# Mutating a nanobody against a Kanagawavirus DUF7355 domain-containing protein

A glutamate on a β-strand, with a tryptophan and a tyrosine nearby, marks the site on this target, a DUF7355 domain-containing protein from Kanagawavirus. All structures and outcomes below were computed, and none came from an assay.

Target sequence: MFPKIQEVVDVVFRQVLSNHIRQKLDSSVEAKIHAEVTGVLNIMYGDFVERVEIKHTSFTSYIEVHFNAEDPYIVWVEFDLTTATSSKGFI

Starting nanobody: QVQLQESGGGLVQAGGSLRLSCAASAATLGRYAMGWYRQAPGKERAAAAAAGALGLTKAADSVKGRFTISRDNAKNTVYLQMNSLKPEDTAVYYCAAEAYGNPGEFYWGQGTQVTVSS

Structure prediction before any mutation:
Amino acid sequence: MFPKIQEVVDVVFRQVLSNHIRQKLDSSVEAKIHAEVTGVLNIMYGDFVERVEIKHTSFTSYIEVHFNAEDPYIVWVEFDLTTATSSKGFI
Amino acid sequence: QVQLQESGGGLVQAGGSLRLSCAASAATLGRYAMGWYRQAPGKERAAAAAAGALGLTKAADSVKGRFTISRDNAKNTVYLQMNSLKPEDTAVYYCAAEAYGNPGEFYWGQGTQVTVSS
């Protein structure tokens, strides 16, 4: 059963990002978010989770979740801790 | 490589409005973070507004509430709606794209002049 994009985005927001609202996104907070996202997704999806990365454009921060399925795919979750918002990922 | 072309600049009186467009070709914008930058005479180029590929937007404090960035992926186009324009907004405005997955890889338009008279 493949992870559903909306489910991944909702879990990452509700279980991780919501706990970091208004924190300054430095390397310490980024490492905490990375560890928390990895932990939650490994519990929910186990063998399907290949890796989690956090990357930054000049404008946005985003989480890449790499799923190891029959057709591997990536879910992106954009976030901004100052506004408590997130966006749906895409494949 | 994505190619960007700005349009919609011109001369406008203070308090007026303009809408800038940035049409993309040679690639679709679906996996790009998009931004509008401006450079006034004698100043460094600075970000005015930005939109992530998935709907997050940001605006510089100096333009918050007046400028709105939007994107139409079906038309492969990004817009900057500029309201309540001030002479201080006079600048060359540039559209820029940054690819997800490869941050730091930028593509720029040629710029469009906006001049706000008092």
């Amino acid at each position: 059963m493949f992870p559903k994009i909306q489910e991944v985005v909702d879990v990452v927001f509700r279980q991780v990002l919501s706990n970091h609202i208004r924190q300054k996104l430095d390397s310490s907070v980024e490492a905490k978010i990375h560890a928390e996202v990895t932990g939650v997704l490994n519990i929910m999806y186990g063998d399907f989770v290949e890796r989690v990365e956090i990357k930054h454009t000049s404008f946005t921060s985003y989480i890449e979740v790499h799923f190891n399925a029959e057709d591997p795919y990536i879910v992106w979750v954009e976030f901004d801790l100052t506004t408590a918002t997130s966006s749906k990922g895409f494949i | 490589q994505v190619q960007l072309q700005e349009s919609g600049g011109g001369l406008v009186q203070a308090g007026g409005s303009l809408r800038l467009s940035c049409a993309a070709s040679a690639a679709t914008l679906g996996r790009y973070a998009m931004g509008w930058y401006r450079q006034a005479p004698g100043k460094e180029r600075a970000a005015a507004a930005a939109a992530g590929a998935l709907g997050l937007t940001k605006a510089a404090d100096s333009v918050k509430g007046r400028f709105t960035i939007s994107r139409d992926n079906a038309k492969n186009t990004v817009y900057l709606q500029m309201n309540s324009l001030k002479p201080e907004d006079t600048a060359v405005y540039y559209c820029a794209a940054e690819a997800y997955g490869n941050p730091g890889e930028f593509y720029w338009g040629q710029g469009t002049q906006v001049t706000v008279s008092s």

Numbering runs sequentially along each chain rather than by an antibody scheme. Residues belong to the nanobody unless assigned to the target.

Initially, CDR2 met the target's Glu78, CDR3 lay against its Thr57 and Tyr62, and framework Tyr37 rested on its loop residue Phe59. Each round was compared with the parent sequence, the best design up to that point.

## Round 1: Arg31Ile and Ala33Met

Arg31Ile and Ala33Met, both in CDR1, reduced predicted binding and were discarded. Arg31 had lain against the target's Trp76 and Ile91, and Ala33 against its Thr57. The variant could not be placed reliably, so the cause remained unclear.

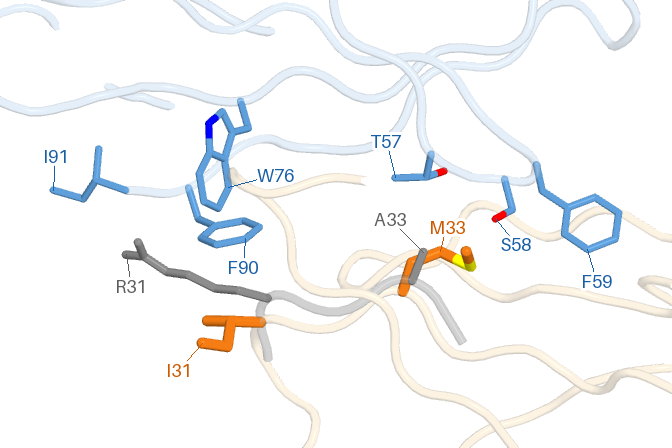
Ala33Met and Arg31Ile near the target's Thr57, Trp76 and Ile91, with old side chains gray, new ones orange and target residues blue. Here and below, any dashes link polar atoms that lie close in one sampled model; the description keeps to bonds found in a majority of the models.

## Round 2: Gly52Ser and Ala53Gly

With Gly52Ser and Ala53Gly in CDR2, predicted affinity rose, and both were kept. Gly52 had only grazed the target, whereas Ser52 packed against its Phe59 and hydrogen-bonded to its Glu78. Backbone bonds from position 53 to the target's Glu78 and from Leu54 to its Ser87 were lost. A hydroxyl suits a carboxylate and may have outweighed those losses, although neither mutation was tested alone.

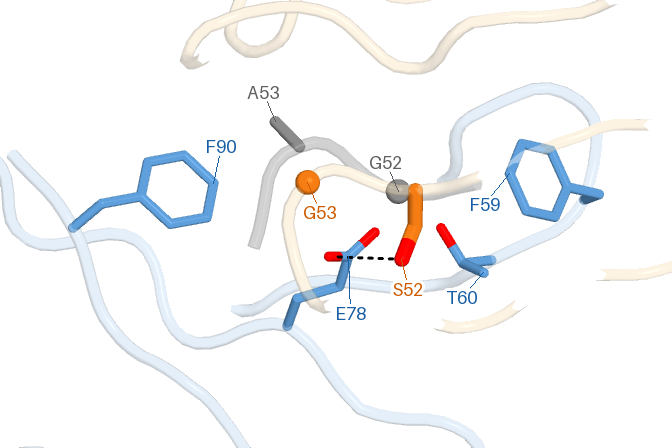
Gly52Ser and Ala53Gly beside the target's Phe59 and Glu78.

## Round 3: Gly30Ser and Leu54Ser

Gly30Ser in CDR1 and Leu54Ser in CDR2 improved predicted binding and entered the parent sequence. Leu54 had bonded to the target's Glu78 through its backbone. Ser54 used its side chain instead, and exchanged packing on the target's Ser87 for Phe90. Ser30 merely brushed that phenylalanine, so the added hydroxyl at Glu78 seemed the likelier contributor.

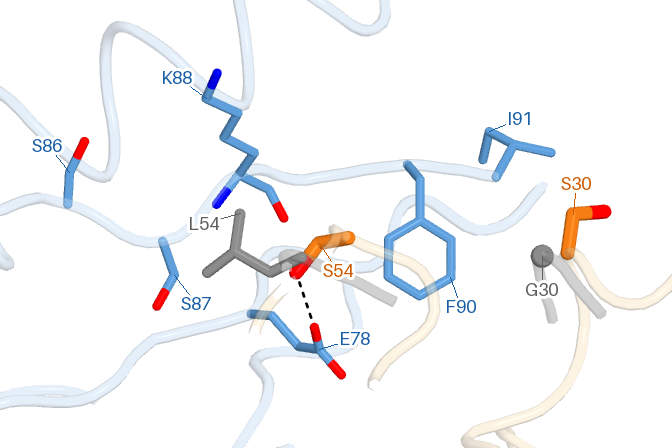
Leu54Ser and Gly30Ser with the target's Glu78, Lys88 and Phe90.

## Round 4: Tyr100Val and Asn102Ser

The CDR3 mutations Tyr100Val and Asn102Ser were predicted to destabilize the complex and were dropped. Valine reached the target's Phe90 but lacked the tyrosine's hydrogen bond to its Glu78 and contact with its Trp76. Ser102 made no lasting contact, and Ser54 lost packing. Lys58 gained a salt bridge to the target's Asp80, apparently too little compensation.

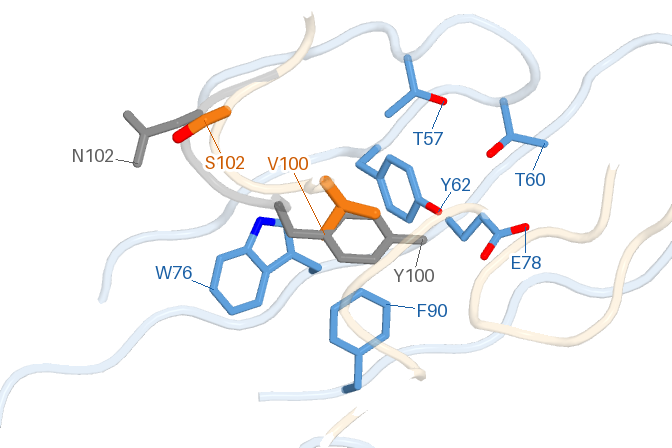
Tyr100Val and Asn102Ser with the target's Tyr62, Trp76 and Glu78.

## Round 5: Ser30Asp, Leu56Val and Phe106Trp

Ser30Asp, Leu56Val and Phe106Trp, one in each CDR, left predicted binding essentially unchanged, so the parent sequence stood. All replaced residues that touched the target only lightly. Val56 settled against the target's Thr60 and Trp106 against its Ser58, while Pro103 lost contact with its Tyr62.

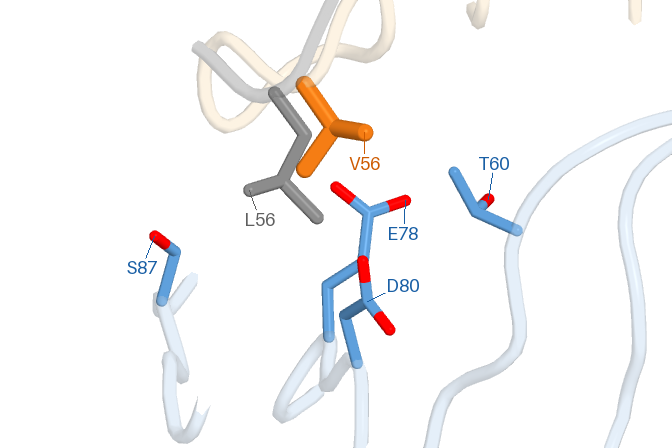
Leu56Val near the target's Thr60, Glu78 and Asp80.

## Round 6: Ala51Leu and Pro103Phe

Predicted affinity fell sharply with Ala51Leu in CDR2 and Pro103Phe in CDR3, and neither was kept. No dependable pose emerged. Ala51 had been marginal to the interface, but Pro103 had nestled against the target's Lys55, His56 and Tyr62. Replacing a compact, backbone-restraining proline with a bulky aromatic may have disturbed that fit.

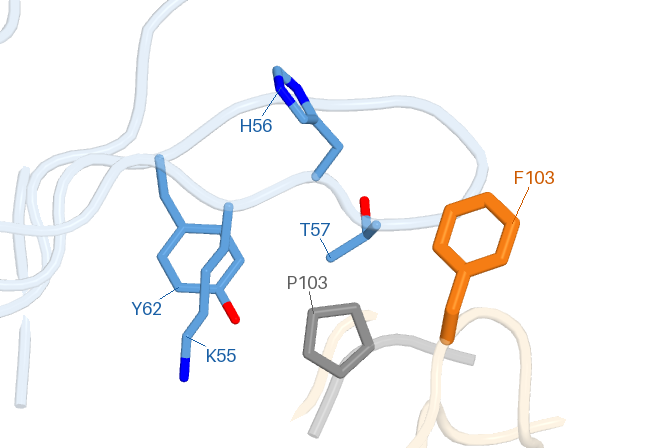
Pro103Phe, with the variant laid onto the parent's pose, near the target's Lys55, His56 and Tyr62.

## Round 7: Tyr100Gln and Gly101Asp

Tyr100Gln with Gly101Asp in CDR3 was far inferior by the score and was rejected. Tyr100 had covered the target's Tyr62 and Trp76, and the Gly101 backbone had bonded to its Lys55 and Tyr62. No trustworthy pose was obtained, but polar replacements might have weakened the packing or strained the loop.

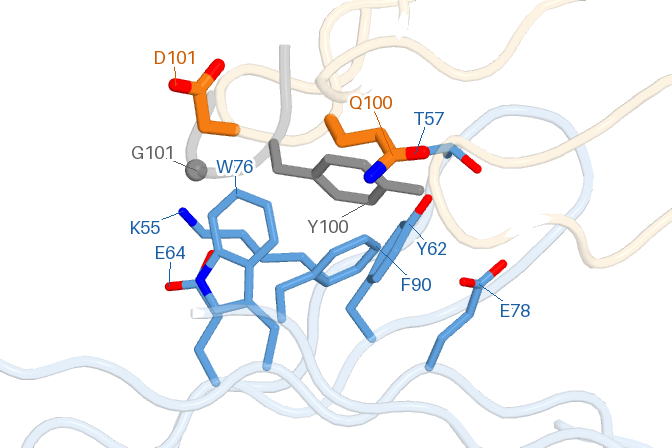
Tyr100Gln and Gly101Asp near the target's Lys55, Tyr62 and Trp76.

## Round 8: Leu56Tyr and Tyr100Phe

Leu56Tyr in CDR2 and Tyr100Phe in CDR3 greatly reduced predicted binding and were set aside. Tyr56 gained packing and a hydrogen bond to the backbone of the target's Ser86. Phe100 kept the aromatic contacts but could not hydrogen-bond to the target's Glu78, and Glu98 and Pro103 lost packing. Leaving a covered carboxylate short of donors may have been costly, though the contacts did not fully explain so large a fall.

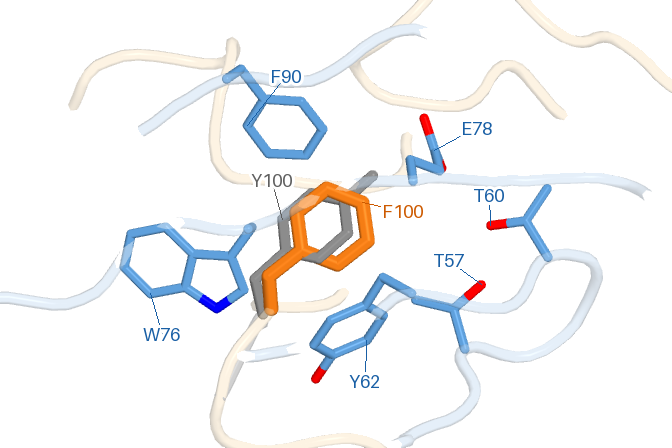
Tyr100Phe among the target's Tyr62, Trp76, Glu78 and Phe90.

## Round 9: Ser52Gly, Gly101Ser and Pro103Phe

Ser52Gly in CDR2, with Gly101Ser and Pro103Phe in CDR3, was predicted to destabilize the complex severely, and the parent sequence remained. The mutations removed a hydroxyl bonded to the target's Glu78 and altered the residues meeting its Lys55 and Tyr62. Without a credible pose, their effects could not be separated.

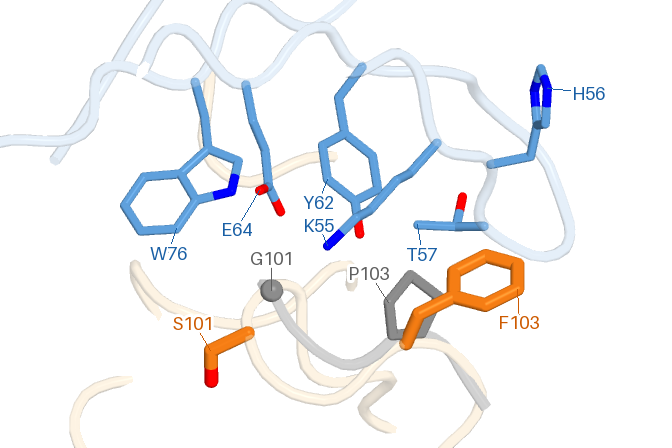
Pro103Phe and Gly101Ser near the target's Lys55, His56 and Tyr62.

## Round 10: Ala33Asp, Lys58Tyr and Tyr100Val

Ala33Asp, Lys58Tyr and Tyr100Val, spanning the three CDRs, raised predicted affinity and were all carried forward. Ala33 had leaned on the target's Phe59, whereas Asp33 accepted hydrogen bonds from its Thr57 and Tyr62. Tyr58 gave up the lysine's bond to the backbone of the target's Phe59 but bonded to its Thr60 and Glu78. Val100 packed against the target's Tyr62, Trp76 and Phe90, and the Gly53 backbone replaced that of Gly101 as a partner for Tyr62.

Valine may have been accommodated here, unlike in round 4, because Tyr58 supplied the hydroxyl that the target's Glu78 lost with Tyr100.

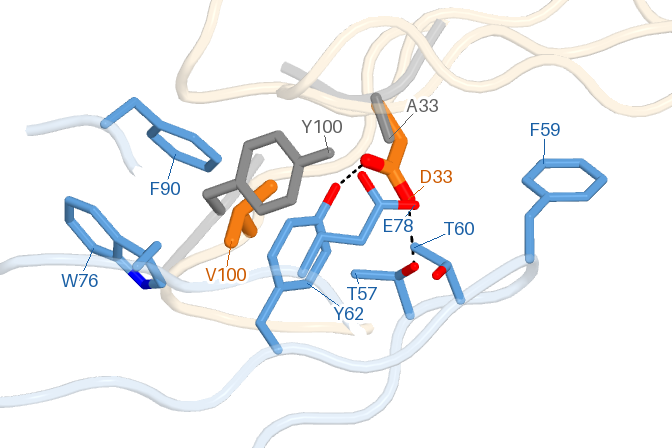
Tyr100Val and Ala33Asp with the target's Thr57, Tyr62, Trp76 and Phe90.

## Round 11: Met34Val and Asn102Ser

Met34Val in CDR1 and Asn102Ser in CDR3 made no appreciable difference to predicted binding and were not adopted. Neither position held a steady contact before or after. This hinted that Tyr100Val had caused the decline in round 4, albeit in a different parent sequence.

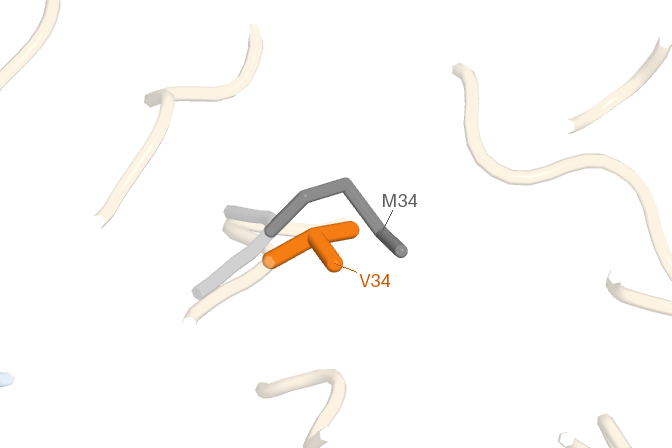
Met34Val, with no target residue close enough to be drawn.

## Round 12: Thr28Ile and Ser30Leu

The CDR1 pair Thr28Ile and Ser30Leu proved inferior by the score and was discarded. Position 28 stayed off the target, and Leu30 lost the serine's faint contact with its Phe90 and Ile91. Ser54 lost packing and Gly53 its bond to the target's Tyr62, suggesting an indirect shift of CDR2.

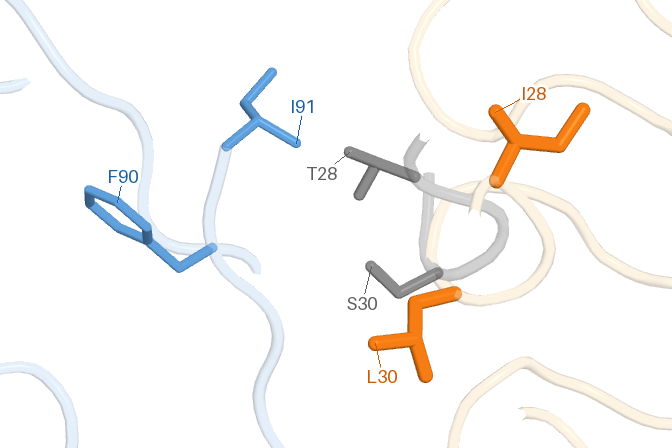
Ser30Leu and Thr28Ile with the target's Phe90 and Ile91.

## Round 13: Thr28Ser and Phe106Leu

Predicted affinity held steady with Thr28Ser in CDR1 and Phe106Leu in CDR3, and the parent sequence was retained. Ser28 stayed clear of the target, and Leu106 skimmed its Ser58 as phenylalanine had. New packing by Arg31 and Leu56 brought no evident benefit.

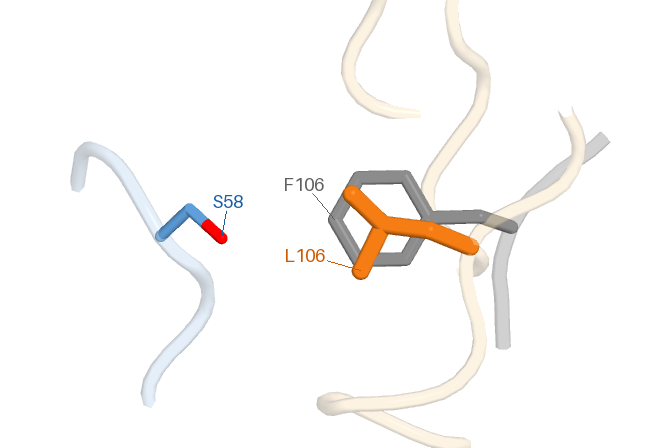
Phe106Leu beside the target's Ser58.

## Round 14: Leu29Ile, Ala99Ser and Glu105Asp

Leu29Ile in CDR1, with Ala99Ser and Glu105Asp in CDR3, left predicted binding about the same and was not taken up. These conservative mutations lay outside the main interface, with only position 99 grazing the target's Thr57, both before and after.

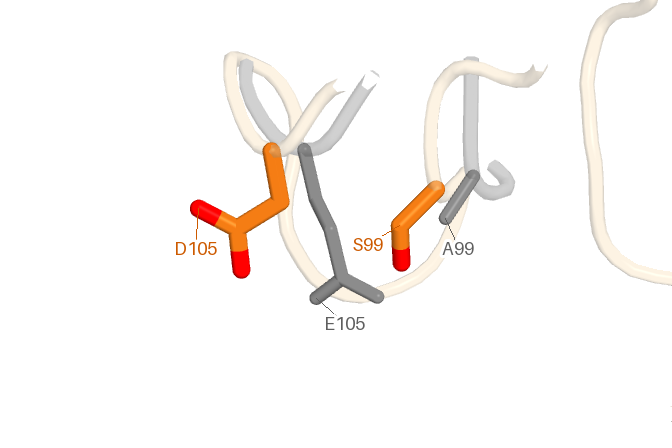
Ala99Ser and Glu105Asp, with no target residue close enough to be drawn.

## Round 15: Asp33Ala and Ser54Leu

Asp33Ala in CDR1 and Ser54Leu in CDR2 cut predicted affinity steeply and were rejected. Ala33 returned to the target's Phe59 without the hydrogen bonds to its Thr57 and Tyr62. Leu54 packed along the target's loop at Ser87, Lys88 and Phe90 but no longer bonded to its Glu78. Nonpolar contact apparently could not replace these polar pairings.

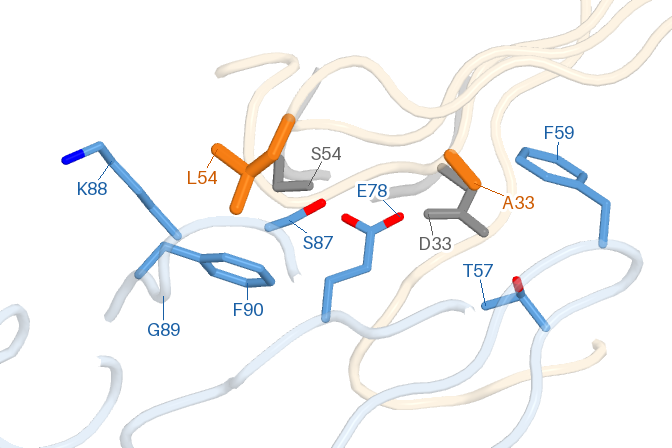
Ser54Leu and Asp33Ala with the target's Thr57, Phe59, Glu78 and Lys88.

## Round 16: Ala99Leu and Val100Met

Ala99Leu and Val100Met in CDR3 were predicted to destabilize the complex strongly and were dropped. Leu99, like alanine, only brushed the target's Thr57. Met100 left the target's Trp76 and Phe90 for its Glu78, and its backbone bonded to the target's Tyr62, which lost its bonds to Asp33 and Gly53. The larger side chains probably disrupted this polar network.

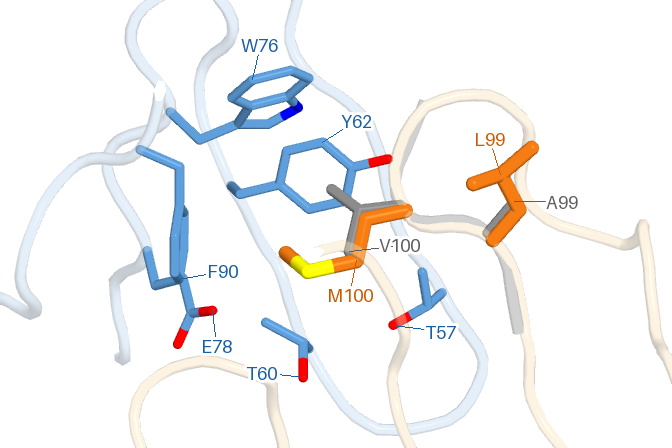
Val100Met and Ala99Leu with the target's Tyr62, Trp76, Glu78 and Phe90.

## The best design

The round 10 design, carrying Gly30Ser, Ala33Asp, Gly52Ser, Ala53Gly, Leu54Ser, Lys58Tyr and Tyr100Val, was best overall. Its predicted binding far exceeded that of the starting nanobody, although its modelled interface was only moderately certain.

Final sequence: QVQLQESGGGLVQAGGSLRLSCAASAATLSRYDMGWYRQAPGKERAAAAAASGSGLTYAADSVKGRFTISRDNAKNTVYLQMNSLKPEDTAVYYCAAEAVGNPGEFYWGQGTQVTVSS

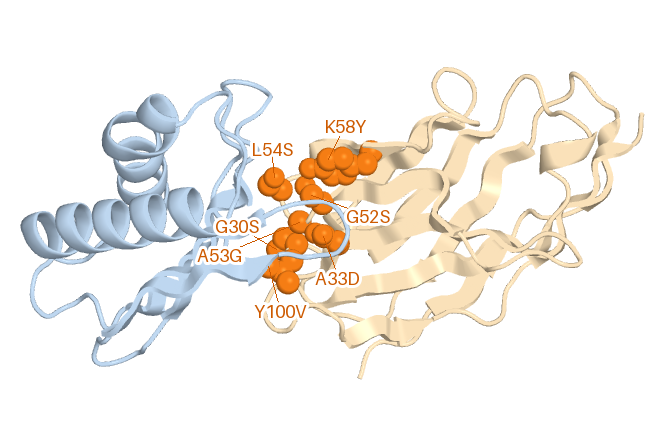
The final complex, with the target pale blue, the nanobody pale orange and mutated side chains as orange spheres.

## What the predictions favored

The predictions favored hydroxyl donors around the target's Glu78, supplied by Ser52, Ser54 and Tyr58. They also favored carboxylates facing the target's hydroxyls, with Asp33 at its Thr57 and Tyr62 and Glu98 at its Ser58. Val100 provided compact nonpolar contact with the target's Tyr62, Trp76 and Phe90, while Tyr37, Ala47, Ala50 and Tyr58 surrounded its Phe59. Gly101 and Pro103 fitted against the target's Lys55 and were best left alone.

The predictions disfavored removing a hydroxyl from the target's Glu78 without replacing it, and enlarging residues 99 to 101 or 103. Conservative changes at the periphery offered little. Because mutations were always combined, these preferences remained inferences, and whether any design binds was not established.